User: What is the target, and where does the binder sit on it?

Model: It is a carrier domain-containing protein from Actinomycetes, possibly just one domain of it. The modelled site is mostly helical, with neighbouring loops, and offers a hydrophobic patch bordered by polar and acidic residues.

User: Here is the target sequence: MSAPQESARDLVATLTAKHLNLGQRELRPDEDLWNLGMTSLTCMGLMLEIEDALDVELPADRLNAETFASVNGIVAAVESVRQGVHGEETPART

The starting binder is this antibody Fv, numbered sequentially along each chain: VH: EVKLVESGPELKKPGETVKISCKASGFSSGVQLINWVKQAPGKGLKWMGWILIARGKPTYADDFKGRFAFSLETSASTAYLQINNLKNEDTATYFCARTEDEEYAFDYWGQGTTLTVSS VL: DIVMTQAPATLSVTPGDRVSLSCRASQSVNNHLYWYQQKSHESPRLLLKYASESASGIPSRFSGSGSGSDFTLTINSVEPEDVGMYYCQNFMGLKGTFGGGTKLEIK

Backbone model:
Amino acid sequence: MSAPQESARDLVATLTAKHLNLGQRELRPDEDLWNLGMTSLTCMGLMLEIEDALDVELPADRLNAETFASVNGIVAAVESVRQGVHGEETPART
Amino acid sequence: EVKLVESGPELKKPGETVKISCKASGFSSGVQLINWVKQAPGKGLKWMGWILIARGKPTYADDFKGRFAFSLETSASTAYLQINNLKNEDTATYFCARTEDEEYAFDYWGQGTTLTVSS
Amino acid sequence: DIVMTQAPATLSVTPGDRVSLSCRASQSVNNHLYWYQQKSHESPRLLLKYASESASGIPSRFSGSGSGSDFTLTINSVEPEDVGMYYCQNFMGLKGTFGGGTKLEIK
């Protein structure tokens, strides 16, 4: 319950491989997911499952092909949300 | 049975704002995206972007970043396209279209909303 | 971005003709290529998905072929009701890019 972080990258990699139907194939962190068969709907389903599993919500401006081009890109987006208040000013209020 | 029903025709002047609605009915649990497509008179189809229903998250095509905003009213199963600071080139028919979750195609389309912007 | 190029821009035919409409993508889209028909004053309707699979209710005279970057829609025997615009689309990279369309008309 209180030992997170190292599992976020592992979880993202696992879920990505699942949604791409890659079986036990190991994803390199920089491998191009669109070339591996990512589609726009697969990408949306992957995002939703990652958000639910990690209890985060990616901002709309990170919902783009560059973010989902690799496991590294997805992990960076997730980590920026988990730490975004510290390293980023939010100009608008909700 | 899935239906997408758009709001009626609009006549506007440059500088005004329009909000077009796309009401979904008969949706199964598989609907994920509502797309917006522009068709200027005598022109082809131009994809504007979509909104993800589950989160209300929009994605815009490059040419439609700025004056265009997609939104949802989830309690009414309604997607909206808002166009601010209208220009003459915004004169077009605007379609909403659903991407079915088992098919990566636009298989359900609204009837189109005609927008005329003239001084 | 992926650019979709359709040819010819206009195709004038006689009922019964076998015709082919071309769609070329600027980079591979594998088989994620979709064809739509739009008749005058109507919404588009899906004809083919995954380059070659017929959508529900589509007449068998419509068929598709190709993969990667070169795709063809074939109408085996054109009927008068087939008049309209035909668009190809890919849905790669979180973008739903359409081709410029081919107009099919009857002489």
């Amino acid at each position: 319950m209180s030992a997170p972080q190292e599992s976020a990258r592992d979880l993202v990699a696992t879920l990505t491989a699942k949604h791409l139907n890659l079986g036990q194939r190991e994803l390199r962190p920089d491998e191009d997911l669109w070339n591996l068969g990512m589609t726009s709907l697969t990408c949306m389903g992957l995002m939703l499952e990652i958000e639910d599993a990690l209890d985060v919500e990616l901002p709309a401006d990170r919902l783009n092909a560059e973010t989902f081009a690799s496991v590294n890109g997805i992990v960076a987006a997730v980590e920026s949300v988990r730490q975004g208040v510290h390293g980023e000013e939010t100009p608008a209020r909700t | 049975e899935v239906k997408l029903v758009e709001s009626g025709p609009e006549l506007k002047k440059p500088g005004e704002t329009v909000k077009i609605s796309c009401k979904a009915s008969g949706f199964s649990s598989g609907v994920q995206l509502i797309n917006w497509v522009k068709q200027a008179p005598g022109k082809g189809l131009k994809w504007m972007g979509w909104i993800l229903i589950a989160r209300g998250k929009p994605t815009y095509a490059d040419d439609f970043k700025g004056r265009f905003a997609f939104s949802l009213e989830t309690s009414a199963s309604t997607a909206y396209l808002q166009i601010n600071n209208l220009k003459n080139e915004d004169t077009a028919t605007y379609f909403c279209a659903r991407t079915e979750d088992e098919e990566y195609a636009f298989d359900y389309w609204g009837q189109g909303t005609t927008l005329t912007v003239s001084s | 971005d992926i650019v979709m190029t359709q040819a010819p821009a206009t195709l004038s035919v006689t009922p019964g003709d076998r015709v082919s409409l071309s769609c070329r993508a600027s980079q591979s889209v594998n088989n994620h290529l979709y064809w739509y028909q739009q008749k005058s004053h109507e919404s588009p309707r899906l004809l083919l998905k995954y380059a070659s699979e017929s959508a529900s209710g589509i007449p068998s005279r419509f068929s598709g072929s190709g993969s990667g970057s070169d795709f063809t829609l074939t109408i085996n025997s054109v009927e008068p009701e087939d008049v309209g615009m035909y668009y190809c689309q890919n849905f790669m990279g979180l973008k739903g890019t359409f081709g410029g369309g081919t107009k099919l008309e009857i002489k």

How do they meet?

Model: All structures and binding effects here are computed rather than measured, and could be mistaken. Heavy-chain Leu33 and Tyr104 rest against target Leu41. In CDR-H2, Leu52 covers target Met44 and Leu48, while Arg55 and Lys57 reach the acidic border. Light-chain Phe91 and Leu94 hydrogen-bond to target Ser40 through their backbones, and Leu94 also nestles among target Trp34, Cys43, Met44 and Asn64.

User: Taking that design as the baseline, does heavy-chain Glu102→Ser strengthen or weaken the complex?

Model: It is predicted to do neither, so the baseline stays. Neither side chain at this CDR-H3 position makes a lasting contact with the target. A salt bridge appears between heavy-chain Lys57 and target Glu57, without evident benefit.

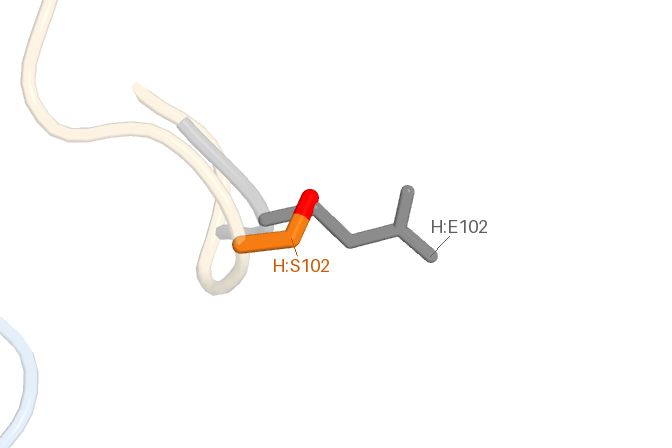
Heavy-chain Glu102→Ser, with the old side chain gray and the new one orange; target residues, blue in these close-ups, are too distant to be drawn here. Throughout, dashed lines are the polar contacts of just the one model drawn; the discussion ignores those that don't recur across predictions.

User: What is the expected outcome of heavy-chain Glu102→Ser + Tyr104→Asp?

Model: Binding is likely much improved, and this pair becomes the baseline. Where Tyr104 leaned on target Leu41, Asp104 lies against target Thr39 and Ser40 and hydrogen-bonds to the backbone of Ser40 and Leu41. The backbone of heavy-chain Ser102 bonds to target Thr39, and the bridge from heavy-chain Lys57 to target Glu57 appears again.

Since Ser102 alone was neutral, Asp104 probably drives the gain, though it is not tested by itself. Target Ser40 and Leu41 begin a helix, where exposed backbone groups plausibly welcome a polar partner.

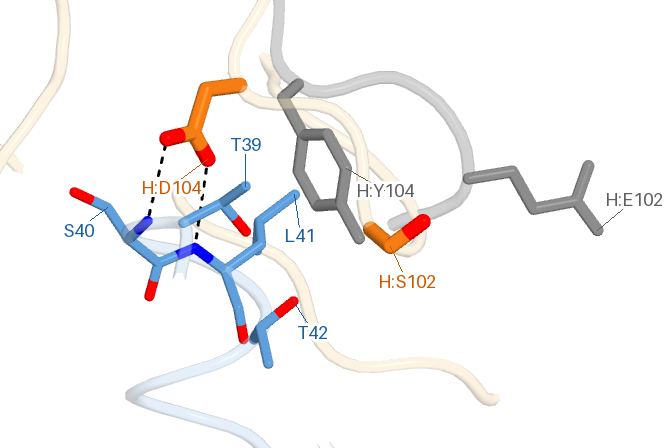
Heavy-chain Glu102→Ser + Tyr104→Asp beside target Thr39, Ser40, Leu41 and Thr42.

User: Would heavy-chain Trp50→Asn strengthen the grip?

Model: No, it is predicted to weaken it, and the baseline stands. In CDR-H2, Trp50 lies against target Met44, whereas Asn50 finds no stable partner. Heavy-chain Lys57 also loses its packing against target Glu57. A small amide probably cannot replace the broad ring as cover for methionine.

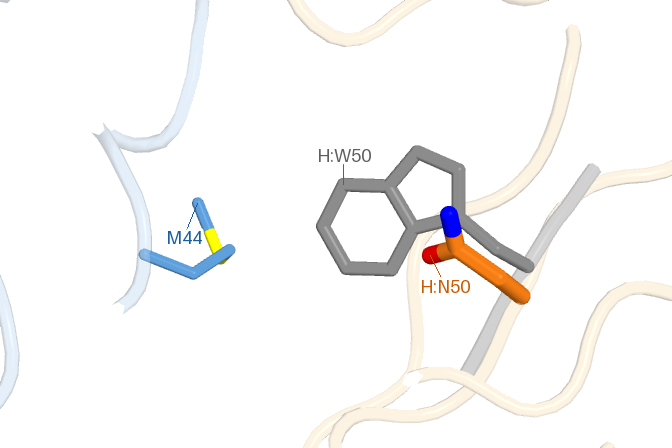
Heavy-chain Trp50→Asn beside target Met44.

User: Is the binder improved by light-chain Gly93→Tyr?

Model: It appears so in the predictions, and Tyr93 joins the baseline. Glycine at this CDR-L3 position only grazes target Trp34, Ser40 and Ala65, while tyrosine settles against Trp34 and Ala65. Its ring likely covers nonpolar surface that glycine left open, outweighing the loss of the hydrogen bond from heavy-chain Ser102 to target Thr39.

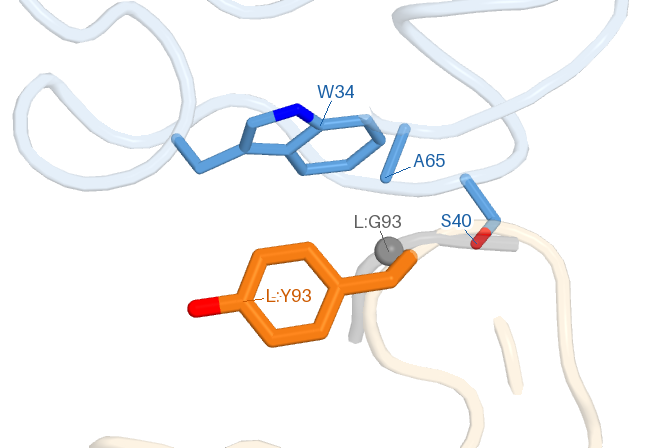
Light-chain Gly93→Tyr with target Trp34, Ser40 and Ala65.

User: Does light-chain Leu94→Ala strengthen or weaken the complex?

Model: It weakens it greatly in the model and is not kept. Alanine retains the backbone bond to target Ser40 and touches Leu63, but gives up leucine's packing against Trp34, Ser40, Cys43, Met44 and Asn64. Heavy-chain Leu33 picks up target Met44, while heavy-chain Leu52 loses it and heavy-chain Lys57 loses some packing. A methyl group seems too small to fill this hollow.

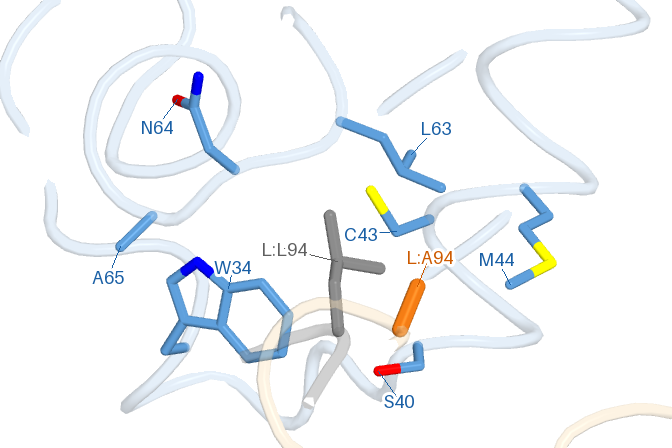
Light-chain Leu94→Ala among target Trp34, Ser40, Cys43, Met44, Leu63, Asn64 and Ala65.

User: How should light-chain Lys95→Asn compare with the baseline?

Model: Binding is likely impaired, so Lys95 stays. Both residues merely brush target Ser40. Elsewhere, light-chain Met92 gains contact with target Trp34, and heavy-chain Thr99 loses target Leu41. These shifts do not clearly explain the decline.

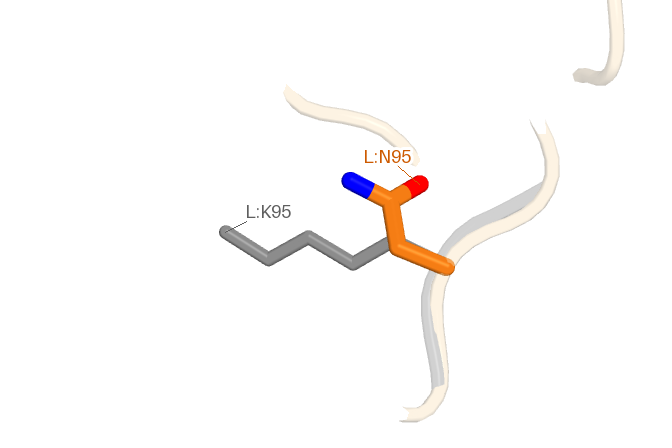
Light-chain Lys95→Asn, with no target residue near enough to be drawn.

User: Would light-chain Met92→Arg + Leu94→Phe tighten the hold?

Model: No, the predicted hold loosens, and neither is kept. Met92 hardly reached the target, whereas Arg92 lies against target Trp34 and hydrogen-bonds to its backbone. Phe94 keeps most of leucine's contacts and adds target Leu63 and Phe68, but no longer packs against Ser40. Heavy-chain Lys57 loses target Leu63. Added contacts need not mean a better fit: the ring may crowd the hollow, though either substitution could be responsible.

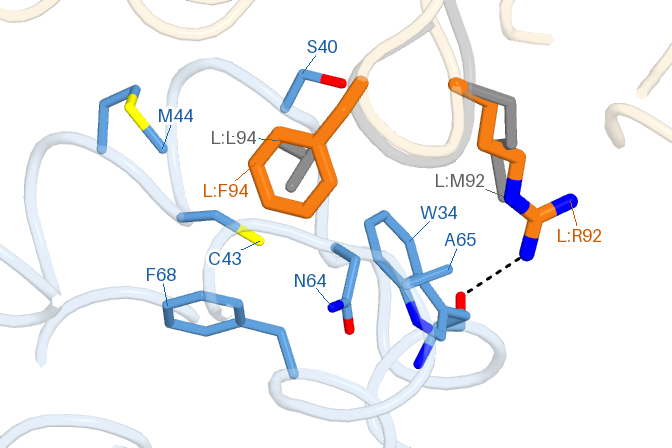
Light-chain Met92→Arg + Leu94→Phe with target Trp34, Ser40, Cys43, Met44 and Phe68.

User: Is heavy-chain Leu52→Ile an improvement?

Model: It appears not; predicted binding worsens, and Leu52 remains. Leucine spans target Met44 and Leu48, while isoleucine reaches only Met44. The two are equally large and similarly hydrophobic, so shape is the likely cause, with isoleucine branching closer to the backbone.

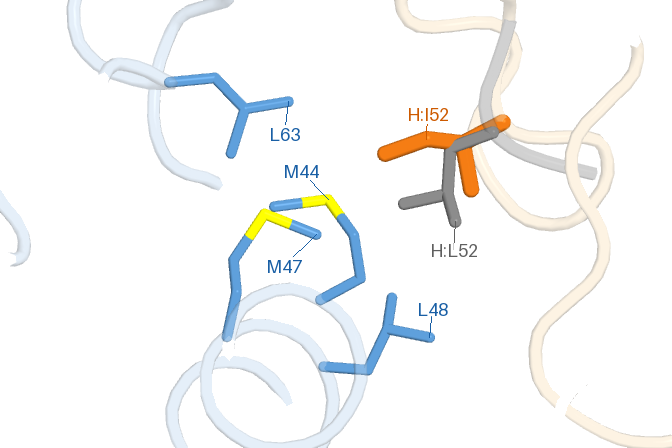
Heavy-chain Leu52→Ile near target Met44, Met47, Leu48 and Leu63.

User: Does heavy-chain Glu100→Tyr strengthen or weaken the complex?

Model: Neither, according to the prediction, and the baseline is unchanged. Glutamate and tyrosine both just skim target Leu41 from CDR-H3, so the ring finds no real packing.

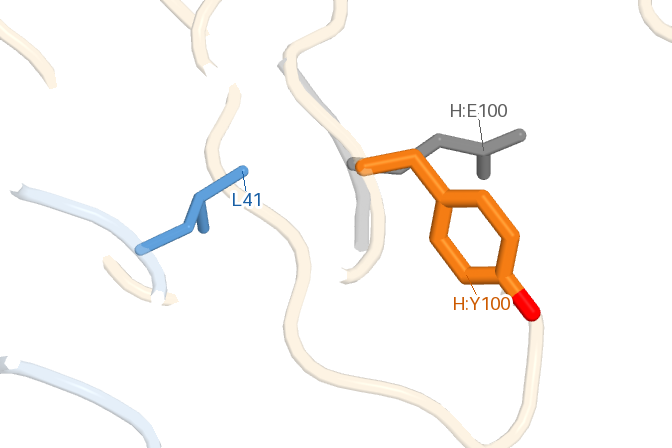
Heavy-chain Glu100→Tyr near target Leu41.

User: What is expected from heavy-chain Thr99→Arg + light-chain Met92→Thr?

Model: Binding is likely poorer than the baseline, so both are dropped. Heavy-chain Thr99 sits against target Leu41, which Arg99 scarcely reaches. Light-chain Thr92, like methionine, only grazes target Trp34 and Ser40, and heavy-chain Trp50 gains contact with Ser40. A long, charged side chain may suit the spot beside Leu41 poorly, but the two effects cannot be separated.

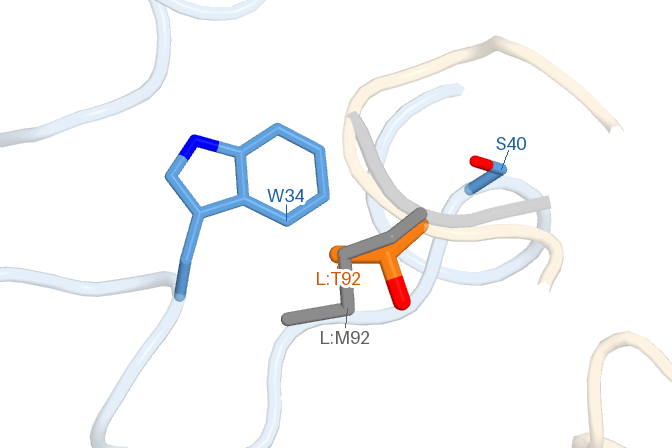
Light-chain Met92→Thr near target Trp34 and Ser40.

User: Would heavy-chain Asp101→Gly strengthen the grip?

Model: No, computed binding stays roughly where it was, and so does the baseline. Both residues are at the fringe of target Leu41, so removing the side chain seems to cost little.

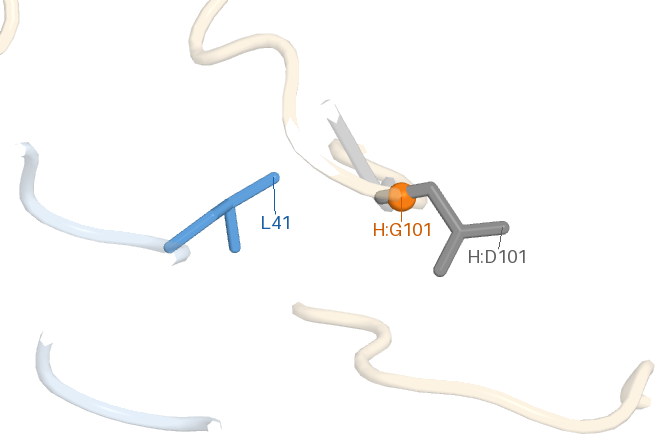
Heavy-chain Asp101→Gly near target Leu41.

User: Is the binder improved by heavy-chain Asp104→Phe + light-chain Tyr93→Gly?

Model: It appears not; predicted binding worsens sharply, and the baseline holds. Heavy-chain Phe104 lies against target Ser40, Leu41 and Met44, but cannot make aspartate's hydrogen bonds to their stretch of helix. Light-chain Gly93 surrenders the packing on target Trp34 and Ala65. Heavy-chain Leu52 and Thr99 also lose target Leu48 and Leu41, respectively. Features of both earlier gains vanish together, so each substitution probably contributes.

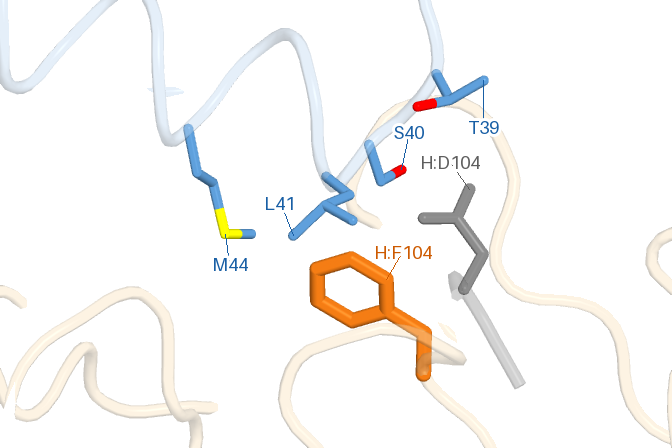
Heavy-chain Asp104→Phe with target Thr39, Ser40, Leu41 and Met44.

User: Does heavy-chain Lys57→Tyr + light-chain Leu94→Ser strengthen or weaken the complex?

Model: It is predicted to weaken it severely, and neither is carried forward. Heavy-chain Tyr57 touches target Met47 and Leu63 and hydrogen-bonds to Glu57, but lacks lysine's salt bridges to Glu51 and Glu57 and its bond to the Leu58 backbone. Light-chain Ser94 hydrogen-bonds to target Ser40 without any of leucine's packing.

Despite some new contacts elsewhere, heavy-chain Leu52, heavy-chain Arg55 and light-chain Phe91 lose their links to target Leu48, Asp52 and Ser40, respectively. Shrinking light-chain Leu94 was already very costly alone, so the share due to Tyr57 is unclear.

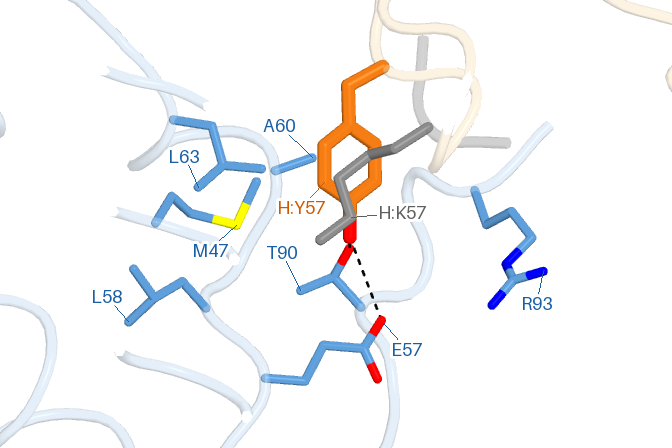
Heavy-chain Lys57→Tyr with target Met47, Glu57, Leu58, Ala60 and Leu63.

User: How should heavy-chain Glu100→Trp compare with the baseline?

Model: It is likely comparable, and Glu100 stays. Even tryptophan makes only glancing contact with target Leu41, as glutamate does. Together with the tyrosine round, this suggests that bulk here adds little to the interface.

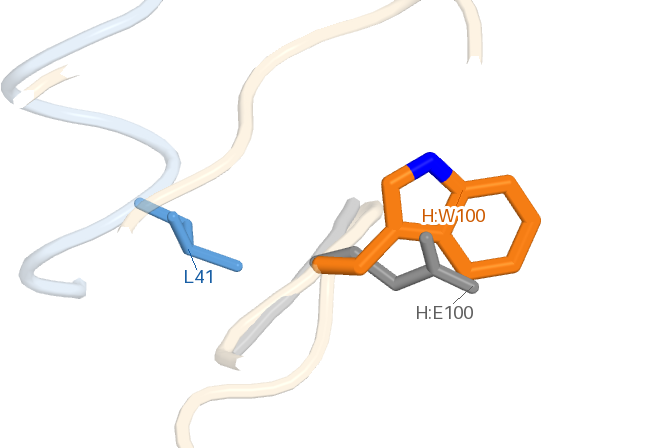
Heavy-chain Glu100→Trp near target Leu41.

User: Would heavy-chain Asp104→His tighten the hold?

Model: No, predicted binding is about level, and Asp104 remains. Histidine loses the bond to the target Ser40 backbone, keeps the one to Leu41, adds one to Thr39, and rests against Thr39 and Leu41. Other contacts shuffle, including the loss of the bridge from heavy-chain Lys57 to target Glu57. Since histidine does about as well as aspartate, hydrogen bonding at the helix start probably matters more than negative charge.

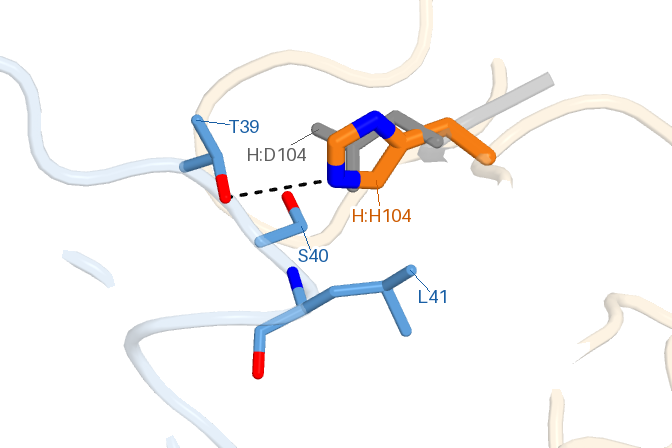
Heavy-chain Asp104→His with target Thr39, Ser40 and Leu41.

User: Is the binder improved by heavy-chain Arg55→Lys + light-chain Tyr93→Lys?

Model: It appears not; modelled binding declines, and the baseline is retained. Heavy-chain Lys55 keeps arginine's contact with target Leu48 and its salt bridge to Glu51, but misses Asp52. Light-chain Lys93 still lies against target Trp34 and Ala65. Arginine's broad tip may span the neighbouring acids better, and a flexible lysine may pack less well than a ring, but this round cannot tell which matters.

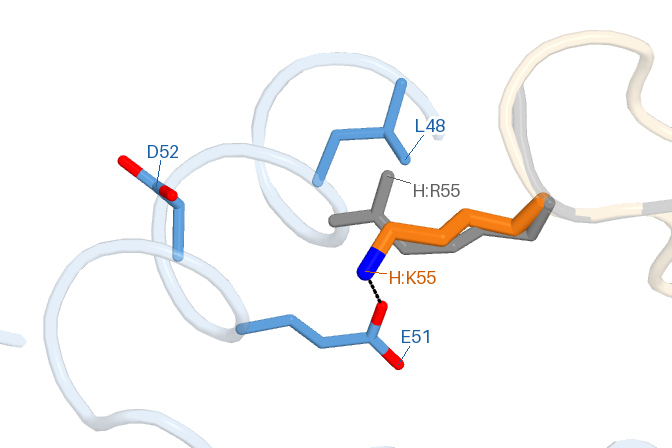
Heavy-chain Arg55→Lys with target Leu48, Glu51 and Asp52.

User: Does heavy-chain Asp101→Lys strengthen or weaken the complex?

Model: It is expected to do neither, leaving the baseline as it is. Lysine, like aspartate, hardly meets target Leu41, although heavy-chain Asp104 gains packing there. With glycine also tolerated, neither size nor charge seems important at this position.

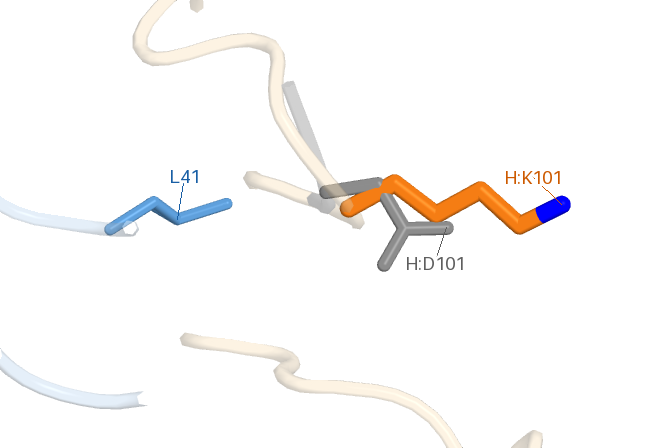
Heavy-chain Asp101→Lys near target Leu41.

User: Which design is best overall?

Model: The one carrying heavy-chain Glu102→Ser + Tyr104→Asp and light-chain Gly93→Tyr. It is predicted to bind far better than the start, with moderate confidence in the modelled interface.

Its sequence is: VH: EVKLVESGPELKKPGETVKISCKASGFSSGVQLINWVKQAPGKGLKWMGWILIARGKPTYADDFKGRFAFSLETSASTAYLQINNLKNEDTATYFCARTEDSEDAFDYWGQGTTLTVSS VL: DIVMTQAPATLSVTPGDRVSLSCRASQSVNNHLYWYQQKSHESPRLLLKYASESASGIPSRFSGSGSGSDFTLTINSVEPEDVGMYYCQNFMYLKGTFGGGTKLEIK

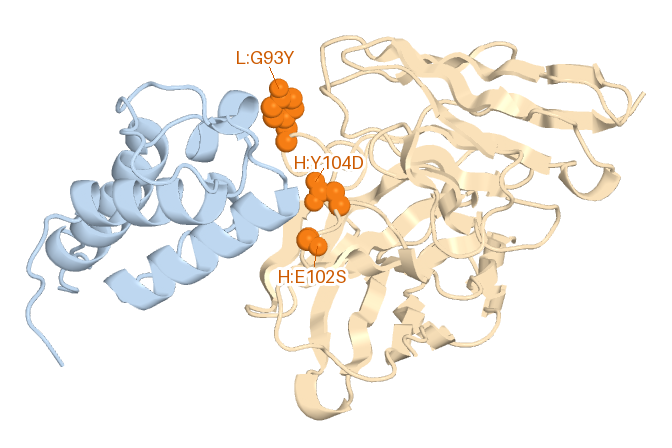
The whole final complex, with the target pale blue, the binder pale orange and the side chains that differ from the start as orange spheres.

User: What does this target want from a binder?

Model: The predictions favor well-fitted hydrophobic packing with polar anchors around it. Light-chain Leu94 fills the hollow by target Trp34, Cys43 and Met44, and light-chain Tyr93 covers Trp34 and Ala65. Heavy-chain Trp50 and Leu52 shield target Met44, with Leu52 extending to Leu48. At the helix start around target Ser40 and Leu41, the predictions favor a hydrogen-bonding side chain at heavy-chain 104, either aspartate or histidine.

Heavy-chain Arg55 and Lys57 complement target Glu51, Asp52 and Glu57, and heavy-chain Thr99 meets Leu41. They look worth keeping, although each was changed only alongside another substitution. Light-chain Lys95 is also preferred over asparagine, for unclear reasons. Heavy-chain positions 100 to 102 tolerate the changes tried, with no gain on their own.

The predictions argue against shrinking light-chain Leu94 or heavy-chain Trp50, swapping heavy-chain Leu52 for isoleucine, or assuming that a larger side chain will fit better.